# Changing an antibody Fv against a bacterial ABM domain-containing protein

The target was a bacterial ABM domain-containing protein, or possibly one domain of it: MFGRVGIIKHTGDTDEILKILRSKEDLFQSADGLISVTYIKISDSEFLGLSQWETKQDMENAASLVQEIMSNFMDKIAEPPMFKEGEIGYQFKK

The starting Fv, with VH and VL each numbered sequentially, was: VH: QVQLVQSGAEVKKPGSSVKVSCKASGGSIRLYAISWVRQAPGQGLEWMGGILPFFQITNYAQKFQGRVTITADESSAYMELSSLRSEDTAVYYCATDPLKRSTGAFAYWGQGTLVTVSS VL: DIQMTQSPSTLSASVGDRVTITCRASQNKARYRAWYQQKPGKAPNLLIYKTSTLHTGVPSRFSGSGSGTEFTLTISSLQPDDLATYYCQQDNGIITFGQGTKVEVK

Folding the sequences together gives this model.
């Protein structure tokens, strides 16, 4: 399993952006190998995205999904998102 | 409108590598989706991979995984193909679209770069 | 990967004819669909993107349609300038092209 995390800083409104992201469930459903997506509101101008994938290749194949999602608020992005990727080392669900 | 100028034709020996560049005239490629597409003589179009420079995200076709590296700086994209074989003889295109459009298609193409692999 | 099969491989038609090129995907997984025109010695030109949206500057005689695994490019009245090879393309994270359709004008 493989993951990508990104922190997005923006000049818009995090609640409005999260509303847009919630409306994109069809895009997430269409992504082969996607296990989960989590968004965390950090502040009115910042949020974190975390995605989990069955394989690194599945995550890389979804580059156009990232583009499509981000295009909905790209004019509000304050700086290039910093994405970090790696193998999922541990996950616990209760 | 963006104009893309690619590096010149190359003649390479089998087993070597080639690096083709694609420069946006008068601007930055940072806000573009960029792909490399090749066309062997008399053949169709073949997607090799792409990069989203703003996000620093790359994606490669499985056929080229491990042999192709796609990179970008502020004004140019690069495609490096290693372990060349005669079957890699083709015209190599950079193909782009504004990142914000999110169309899955390519409105702007470089002029193409002929790479000939022969002994 | 999704295989893209165009039909016909070659077609010959008269000026003024309605021409239809069909592209069939091996799986119903394409997110985006596009059509390109390529003339000899030139890079491809985008005609249609997102299945049916006409690219800026493309003549209105070109149109696109389709859904699922089948989509089409139509030229409502073939012109001499339409002599070219046409390619369909899909994007589902991996981009694939059809094998091309060579259009000859009688």
């Amino acid at each position: 399993m493989f993951g990508r995390v990104g922190i997005i800083k923006h000049t818009g409104d995090t609640d409005e952006i999260l509303k847009i992201l919630r409306s994109k469930e069809d895009l997430f459903q269409s992504a082969d190998g996607l296990i989960s997506v989590t968004y965390i509101k950090i502040s009115d101008s910042e949020f974190l995205g975390l995605s989990q994938w069955e394989t690194k290749q599945d995550m890389e194949n979804a580059a156009s999904l990232v583009q499509e999602i981000m295009s909905n608020f790209m004019d509000k992005i304050a700086e290039p998102p910093m994405f970090k990727e790696g193998e999922i080392g541990y996950q616990f669900k209760k | 409108q963006v104009q893309l100028v690619q590096s010149g034709a190359e003649v390479k020996k089998p087993g070597s590598s080639v690096k083709v560049s694609c420069k946006a005239s008068g601007g930055s490629i940072r806000l573009y989706a960029i792909s490399w597409v090749r066309q062997a003589p008399g053949q169709g179009l073949e997607w090799m991979g792409g990069i989203l420079p703003f996000f620093q995200i790359t994606n490669y076709a499985q056929k080229f995984q491990g042999r192709v590296t796609i990179t970008a700086d502020e004004s140019s994209a690069y495609m490096e193909l290693s372990s060349l074989r005669s079957e890699d003889t083709a015209v190599y295109y950079c193909a782009t679209d504004p990142l914000k459009r999110s169309t899955g298609a390519f409105a702007y193409w470089g002029q193409g770069t002929l790479v000939t692999v022969s002994s | 990967d999704i295989q893209m099969t165009q039909s016909p491989s070659t077609l010959s038609a008269s000026v003024g004819d309605r021409v239809t090129i069909t592209c069939r995907a091996s799986q119903n997984k394409a997110r985006y669909r596009a059509w390109y025109q390529q003339k000899p010695g030139k890079a491809p030109n985008l005609l249609i993107y997102k299945t049916s949206t006409l690219h800026t500057g493309v003549p209105s005689r070109f149109s696109g349609s389709g859904s699922g695994t089948e989509f089409t490019l139509t030229i409502s009245s073939l012109q001499p300038d339409d002599l070219a090879t046409y390619y369909c393309q899909q994007d589902n994270g991996i981009i694939t092209f059809g094998q091309g359709t060579k259009v000859e004008v009688k």

All structures and binding outcomes described here were computed, and none was measured.

## 1. VH N59E and S102V, VL K29I

With VH N59E, VH S102V and VL K29I, the variant ranked far worse than the starting design, which stayed the incumbent. VH Asn59 had hydrogen-bonded to the backbone of target Glu60, and VL Lys29 had formed a salt bridge with target Asp32. No reliable complex emerged, but placing an acid beside Glu60 and removing that bridge were plausible costs.

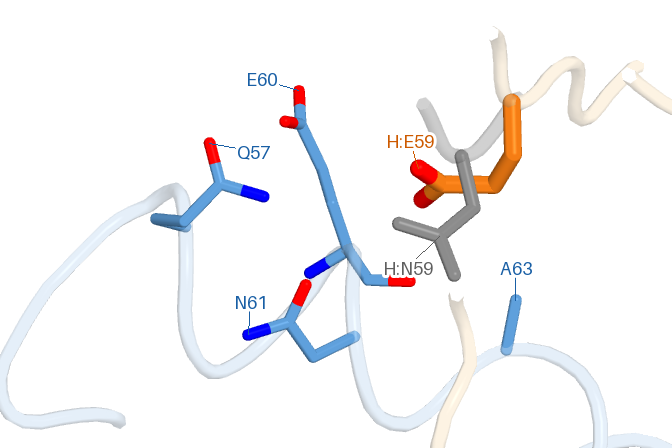
VH N59E is shown near target Glu60 and Asn61, with the old side chain gray, the new one orange and target residues blue. Each close-up shows one of several predicted models, with close polar atoms joined by dashes; the description keeps to bonds found in a majority of the models.

## 2. VH L99H

VH L99H was predicted to be deleterious. VH Leu99 had rested against target Gln67 and Met74, its backbone hydrogen-bonding to Gln67. Histidine kept no persistent contact, although VH Leu31 and Phe55 picked up those partners. The polar ring probably fitted less well than leucine.

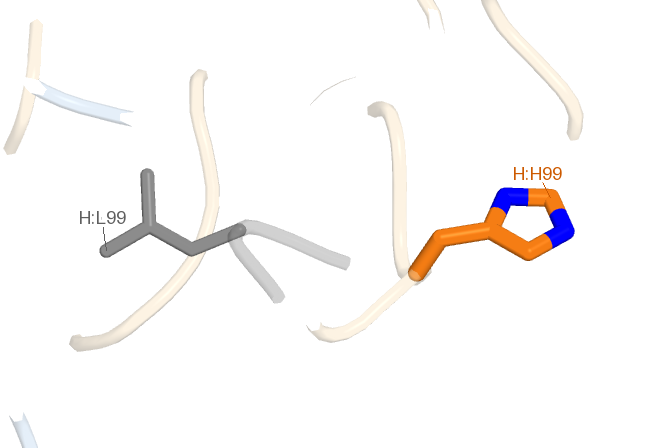
VH L99H is shown with the old binder overlaid on the new pose and no target residue close enough to draw.

## 3. VH I57D and K100H, VL K29V

Combining VH I57D, VH K100H and VL K29V scored far below the incumbent. VH Ile57 had nestled among target Arg4, Ala63, Val66 and Phe83, a mostly nonpolar patch where burying aspartate would likely be costly. Both replaced lysines had also contacted target aspartates, and the variant could not be placed reliably, so the cause remained open.

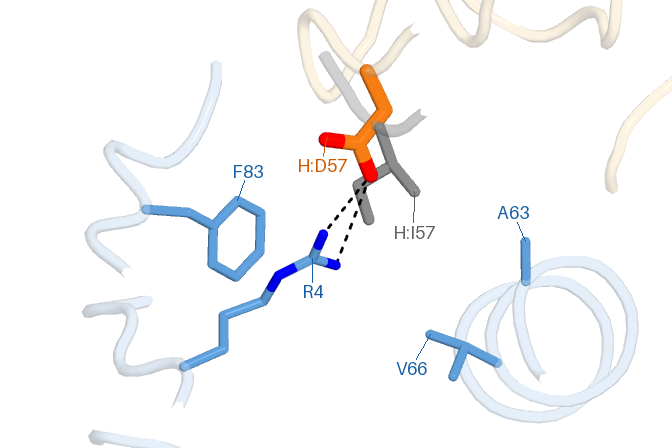
VH I57D is shown with target Arg4, Ala63, Val66 and Phe83.

## 4. VH L52N, VL D91Y and N92Y

VH L52N with VL D91Y and N92Y was predicted to be severely damaging. VH Leu52 had leaned on target Gln67, while VL Asp91 and Asn92 had only grazed target Ser64. The bulky tyrosines may have crowded that helix, though there was no trustworthy pose to check.

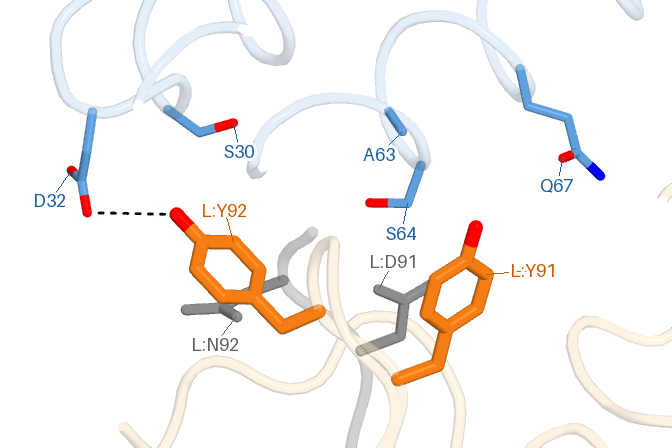
VL D91Y and N92Y are shown with target Ser30, Asp32, Ser64 and Gln67.

## 5. VH R101K

VH R101K was predicted to be neutral and was not kept. Neither side chain engaged the target steadily, and the positive charge was preserved. New contacts elsewhere, from VH Ala33 to target Gln67 and VL Arg31 to target Leu27, brought no evident benefit.

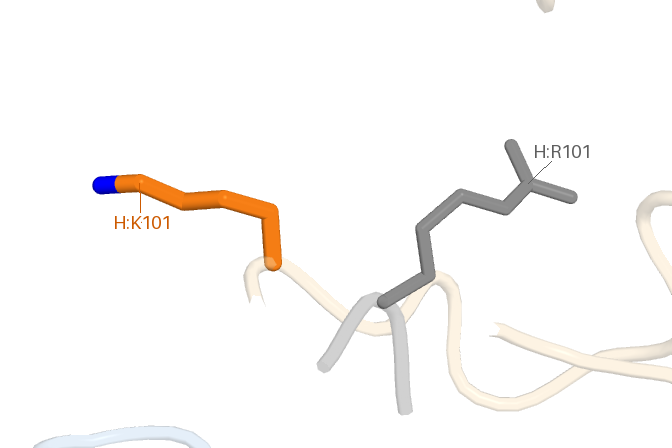
VH R101K is shown with no target residue near enough to draw.

## 6. VH A33L and L52N, VL K29T

A variant carrying VH A33L, VH L52N and VL K29T underperformed in silico. The larger VH Leu33 reached target Gln67, but VH Asn52 nearly let go of it. VL Thr29 could not keep the salt bridge to target Asp32, and VH Ile57 left target Phe83. A new bridge between VL Lys50 and target Glu68 apparently did not compensate.

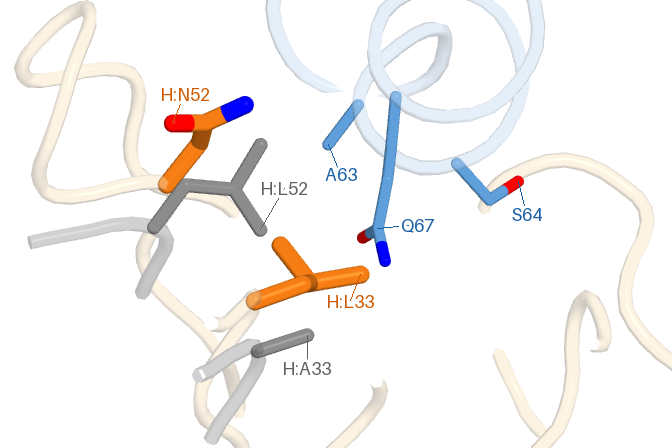
VH A33L and L52N are shown with target Ala63, Ser64 and Gln67.

## 7. VH F54R

On its own, VH F54R ranked far worse than the incumbent. VH Phe54 had lain across target Met74, Ile77, Pro80 and Pro81, and arginine gave no dependable binding pose. This hydrophobic surface probably offered nothing to repay stripping water from a charged group.

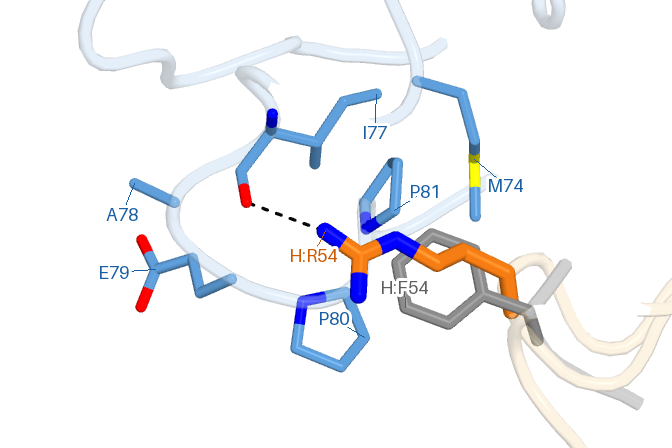
VH F54R is shown with target Met74, Ile77, Pro80 and Pro81.

## 8. VL R31F, N92T and G93V

Together, VL R31F, N92T and G93V were predicted to be strongly deleterious. VL Arg31 had hydrogen-bonded to target Ser64, while VL Asn92 and Gly93 had brushed target Asn61 and Ser64. The new complex was too uncertain to interpret, but hydrophobic groups may have suited this polar stretch poorly.

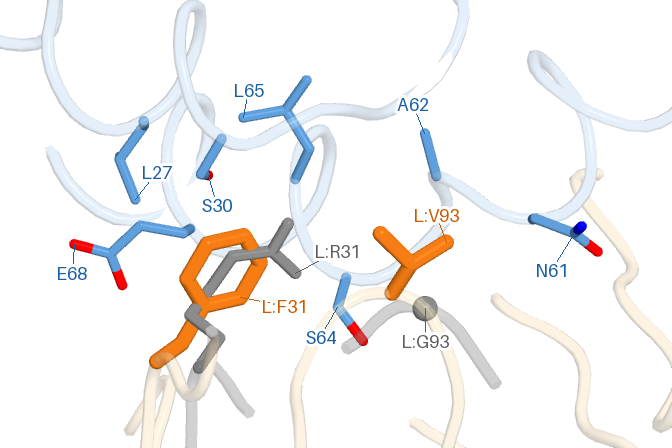
VL R31F and G93V are shown with target Leu27, Ser30, Asn61 and Ser64.

## 9. VH F54Y, VL G93N and I94Y

VH F54Y with VL G93N and I94Y scored about level with the incumbent, which stayed. VH Tyr54 retained target Met74, Pro80 and Pro81 but lost Ile77, suggesting that another aromatic ring could do much the same job. VL Asn93 hydrogen-bonded to the backbone of target Asp32 and met target Asn61, which VL Tyr94 largely released.

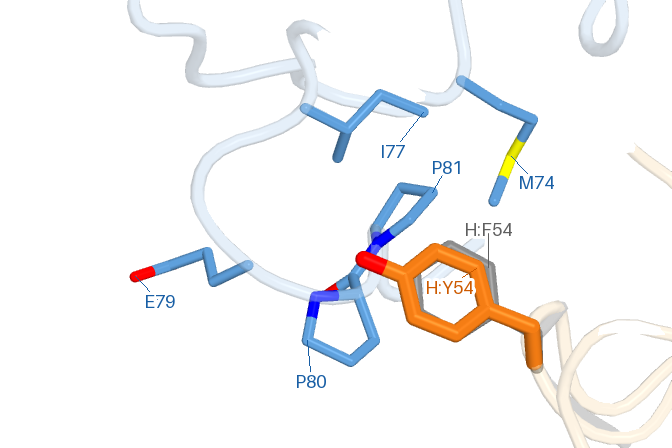
VH F54Y is shown beside target Met74, Ile77, Pro80 and Pro81.

## 10. VH F54V

VH F54V ranked worse. Valine still touched target Met74 and Ile77 but fell short of Pro80 and Pro81. Taken with the arginine and tyrosine variants, this suggested that the site needed the breadth of a ring as well as nonpolar character.

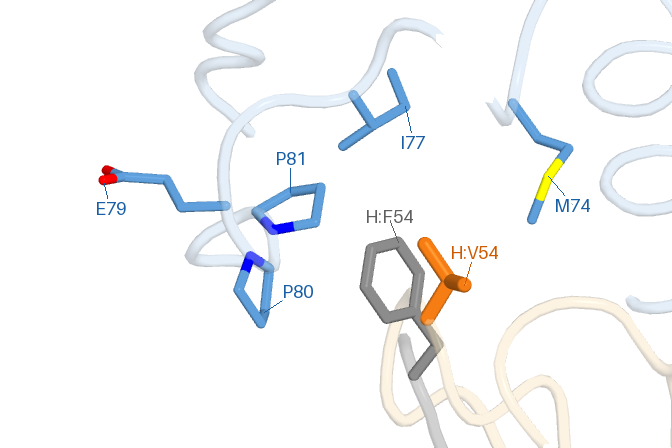
VH F54V is shown near target Met74, Ile77, Pro80 and Pro81.

## 11. VH Q56E and K100E, VL T53N

The variant with VH Q56E, VH K100E and VL T53N outperformed the starting design in silico and became the incumbent. Unlike the earlier glutamine, VH Glu56 lay against target Phe83, which VH Ile57 released. New hydrogen bonds joined the VH Phe55 backbone to target Arg4 and VH Asp97 to target Gln67.

These gains may have outweighed the repulsion expected from VH Glu100, which sat near target Asp75, the former lysine's partner. VL position 53 had no lasting contact before or after. No single change could be credited.

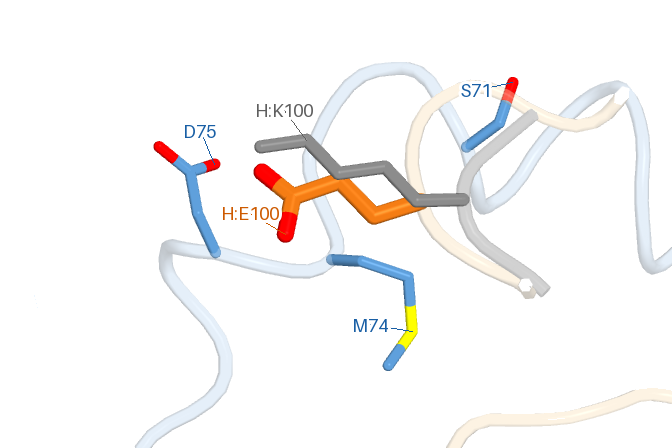
VH K100E is shown with target Ser71, Met74 and Asp75.

## 12. VH L31F and L99Y, VL Y32F

Adding VH L31F, VH L99Y and VL Y32F gave a variant that scored below the new incumbent. VH Phe31 made fuller contact with target Met74, and VH Tyr99 kept leucine's partners, target Gln67 and Met74. VL Phe32 gained target Leu65 but lacked the hydroxyl that had hydrogen-bonded to target Glu68, and VL Arg31 lost its bond to target Ser30. The extra packing seemingly failed to replace those polar contacts.

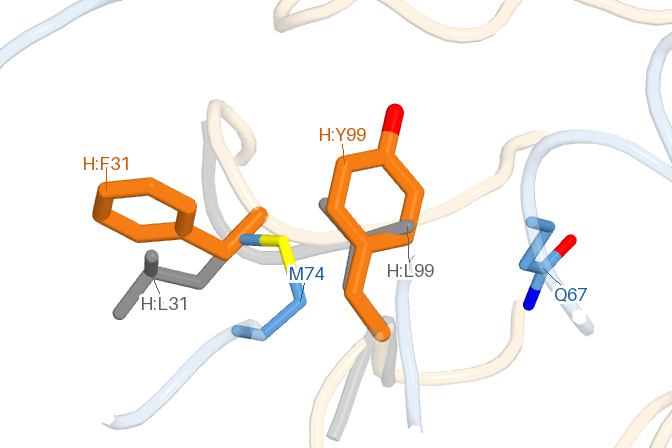
VH L31F and L99Y are shown with target Gln67 and Met74.

## 13. VH I34V, VL D91N and I95V

VH I34V with VL D91N and I95V was predicted to be advantageous, and all three were carried forward. Neither valine site held the target before or after, and VL Asn91 merely skimmed target Ser64, as aspartate had. Elsewhere, VL Tyr32 gained Ser64 and VL Arg31 lost target Leu65. The contacts did not explain the improvement.

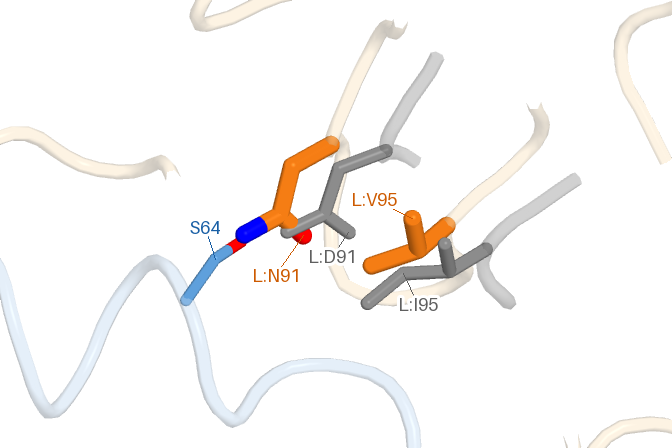
VL D91N and I95V are shown with target Ser64.

## 14. VH N59Y and S102T, VL R31N

With VH N59Y, VH S102T and VL R31N, the design underperformed the incumbent in silico. VH Tyr59 stayed on target Glu60 but traded Asn61 for Ala63. VH Thr102 lost serine's hydrogen bond to target Gln67, and the shorter VL Asn31 lost arginine's bond to target Ser30. Either loss could have contributed.

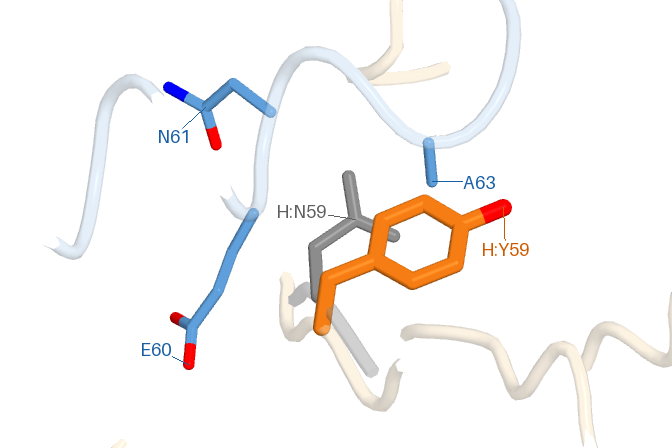
VH N59Y is shown with target Glu60, Asn61 and Ala63.

## 15. VH L52W, VL N92S and G93E

VH L52W, VL N92S and VL G93E were jointly predicted to be damaging. VH Trp52 hydrogen-bonded to target Gln67 but gave up leucine's contact with target Val66. VL Ser92 took over a backbone hydrogen bond to target Ser64 from VL Gly93. VL Glu93 bonded to the backbone of target Asp32 but brought their negative charges together, a possible penalty.

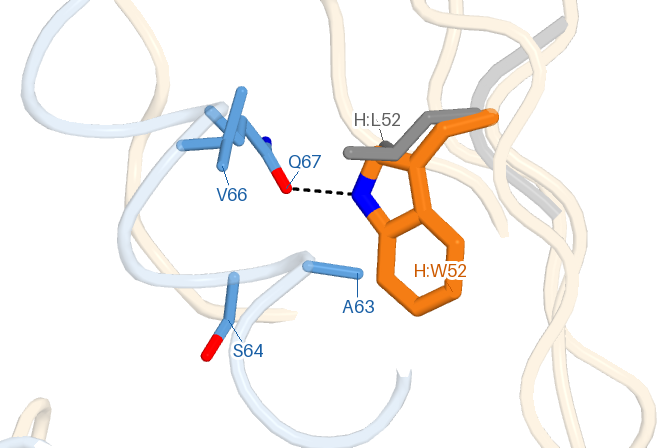
VH L52W is shown with target Ala63, Ser64, Val66 and Gln67.

## 16. VH G104L

VH G104L ranked better than the incumbent and replaced it. Where glycine had made no stable contact, leucine settled against target Ser64, Gln67 and Glu68, probably filling empty space along the helix. VH Glu100 also gained packing with target Met74 and Asp75, while the salt bridge from VL Lys50 to target Glu68 disappeared.

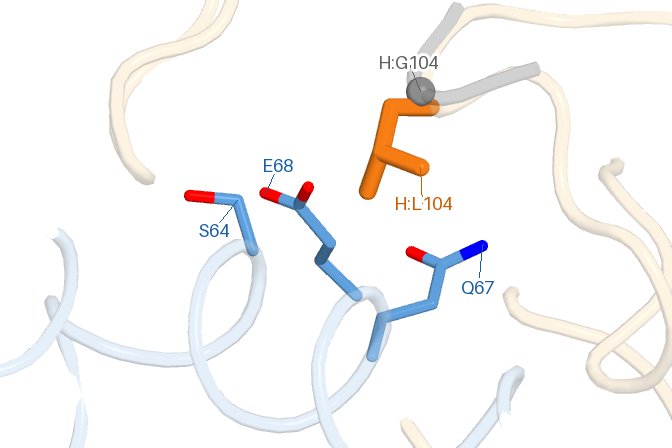
VH G104L is shown with target Ser64, Gln67 and Glu68.

## The final design

Variant 16 was the overall best, ranking far better than the start with a confidently predicted interface. It carried VH I34V, Q56E, K100E and G104L, plus VL T53N, D91N and I95V.

Its sequence was: VH: QVQLVQSGAEVKKPGSSVKVSCKASGGSIRLYAVSWVRQAPGQGLEWMGGILPFFEITNYAQKFQGRVTITADESSAYMELSSLRSEDTAVYYCATDPLERSTLAFAYWGQGTLVTVSS VL: DIQMTQSPSTLSASVGDRVTITCRASQNKARYRAWYQQKPGKAPNLLIYKTSNLHTGVPSRFSGSGSGTEFTLTISSLQPDDLATYYCQQNNGIVTFGQGTKVEVK

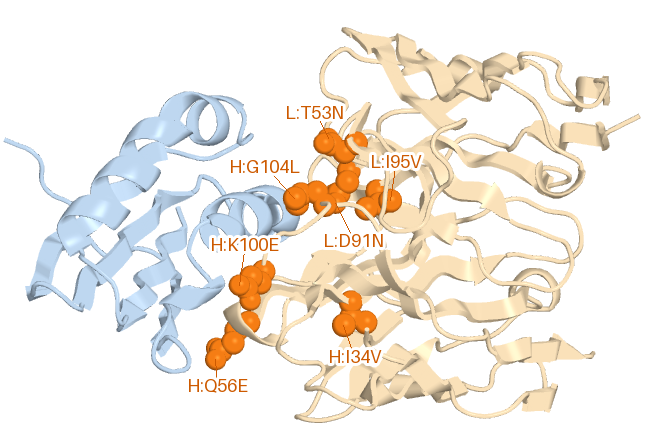
The final complex is shown with the target pale blue, the binder pale orange and side chains that differ from the start as orange spheres.

## What the predictions favored for this target

The predictions favored hydrophobic packing from VH. That meant an aromatic ring at VH 54 spanning target Met74, Pro80 and Pro81, leucine at VH 99 against target Gln67 and Met74, and leucine at VH 104 along target Ser64, Gln67 and Glu68. Single changes supported each of these positions. VH Leu52, Phe55 and Ile57 covered the patch around target Val66, though none was tested alone.

Polar contacts appeared worth keeping, on the weaker evidence of combined changes: VL Lys29 with target Asp32, VL Tyr32 with target Glu68, VH Asn59 with target Glu60 and Asn61, and VH Ser102 with target Gln67, which VH Asp97 also held.

The predictions disfavored arginine or valine at VH 54 and histidine at VH 99. They also went against combinations that put acids at VH 57 or 59, placed tyrosines at VL 91 and 92, or replaced VL Lys29 or Arg31. Added bulk was most clearly favored at VH 104, where it reached the target without replacing a side chain already in contact.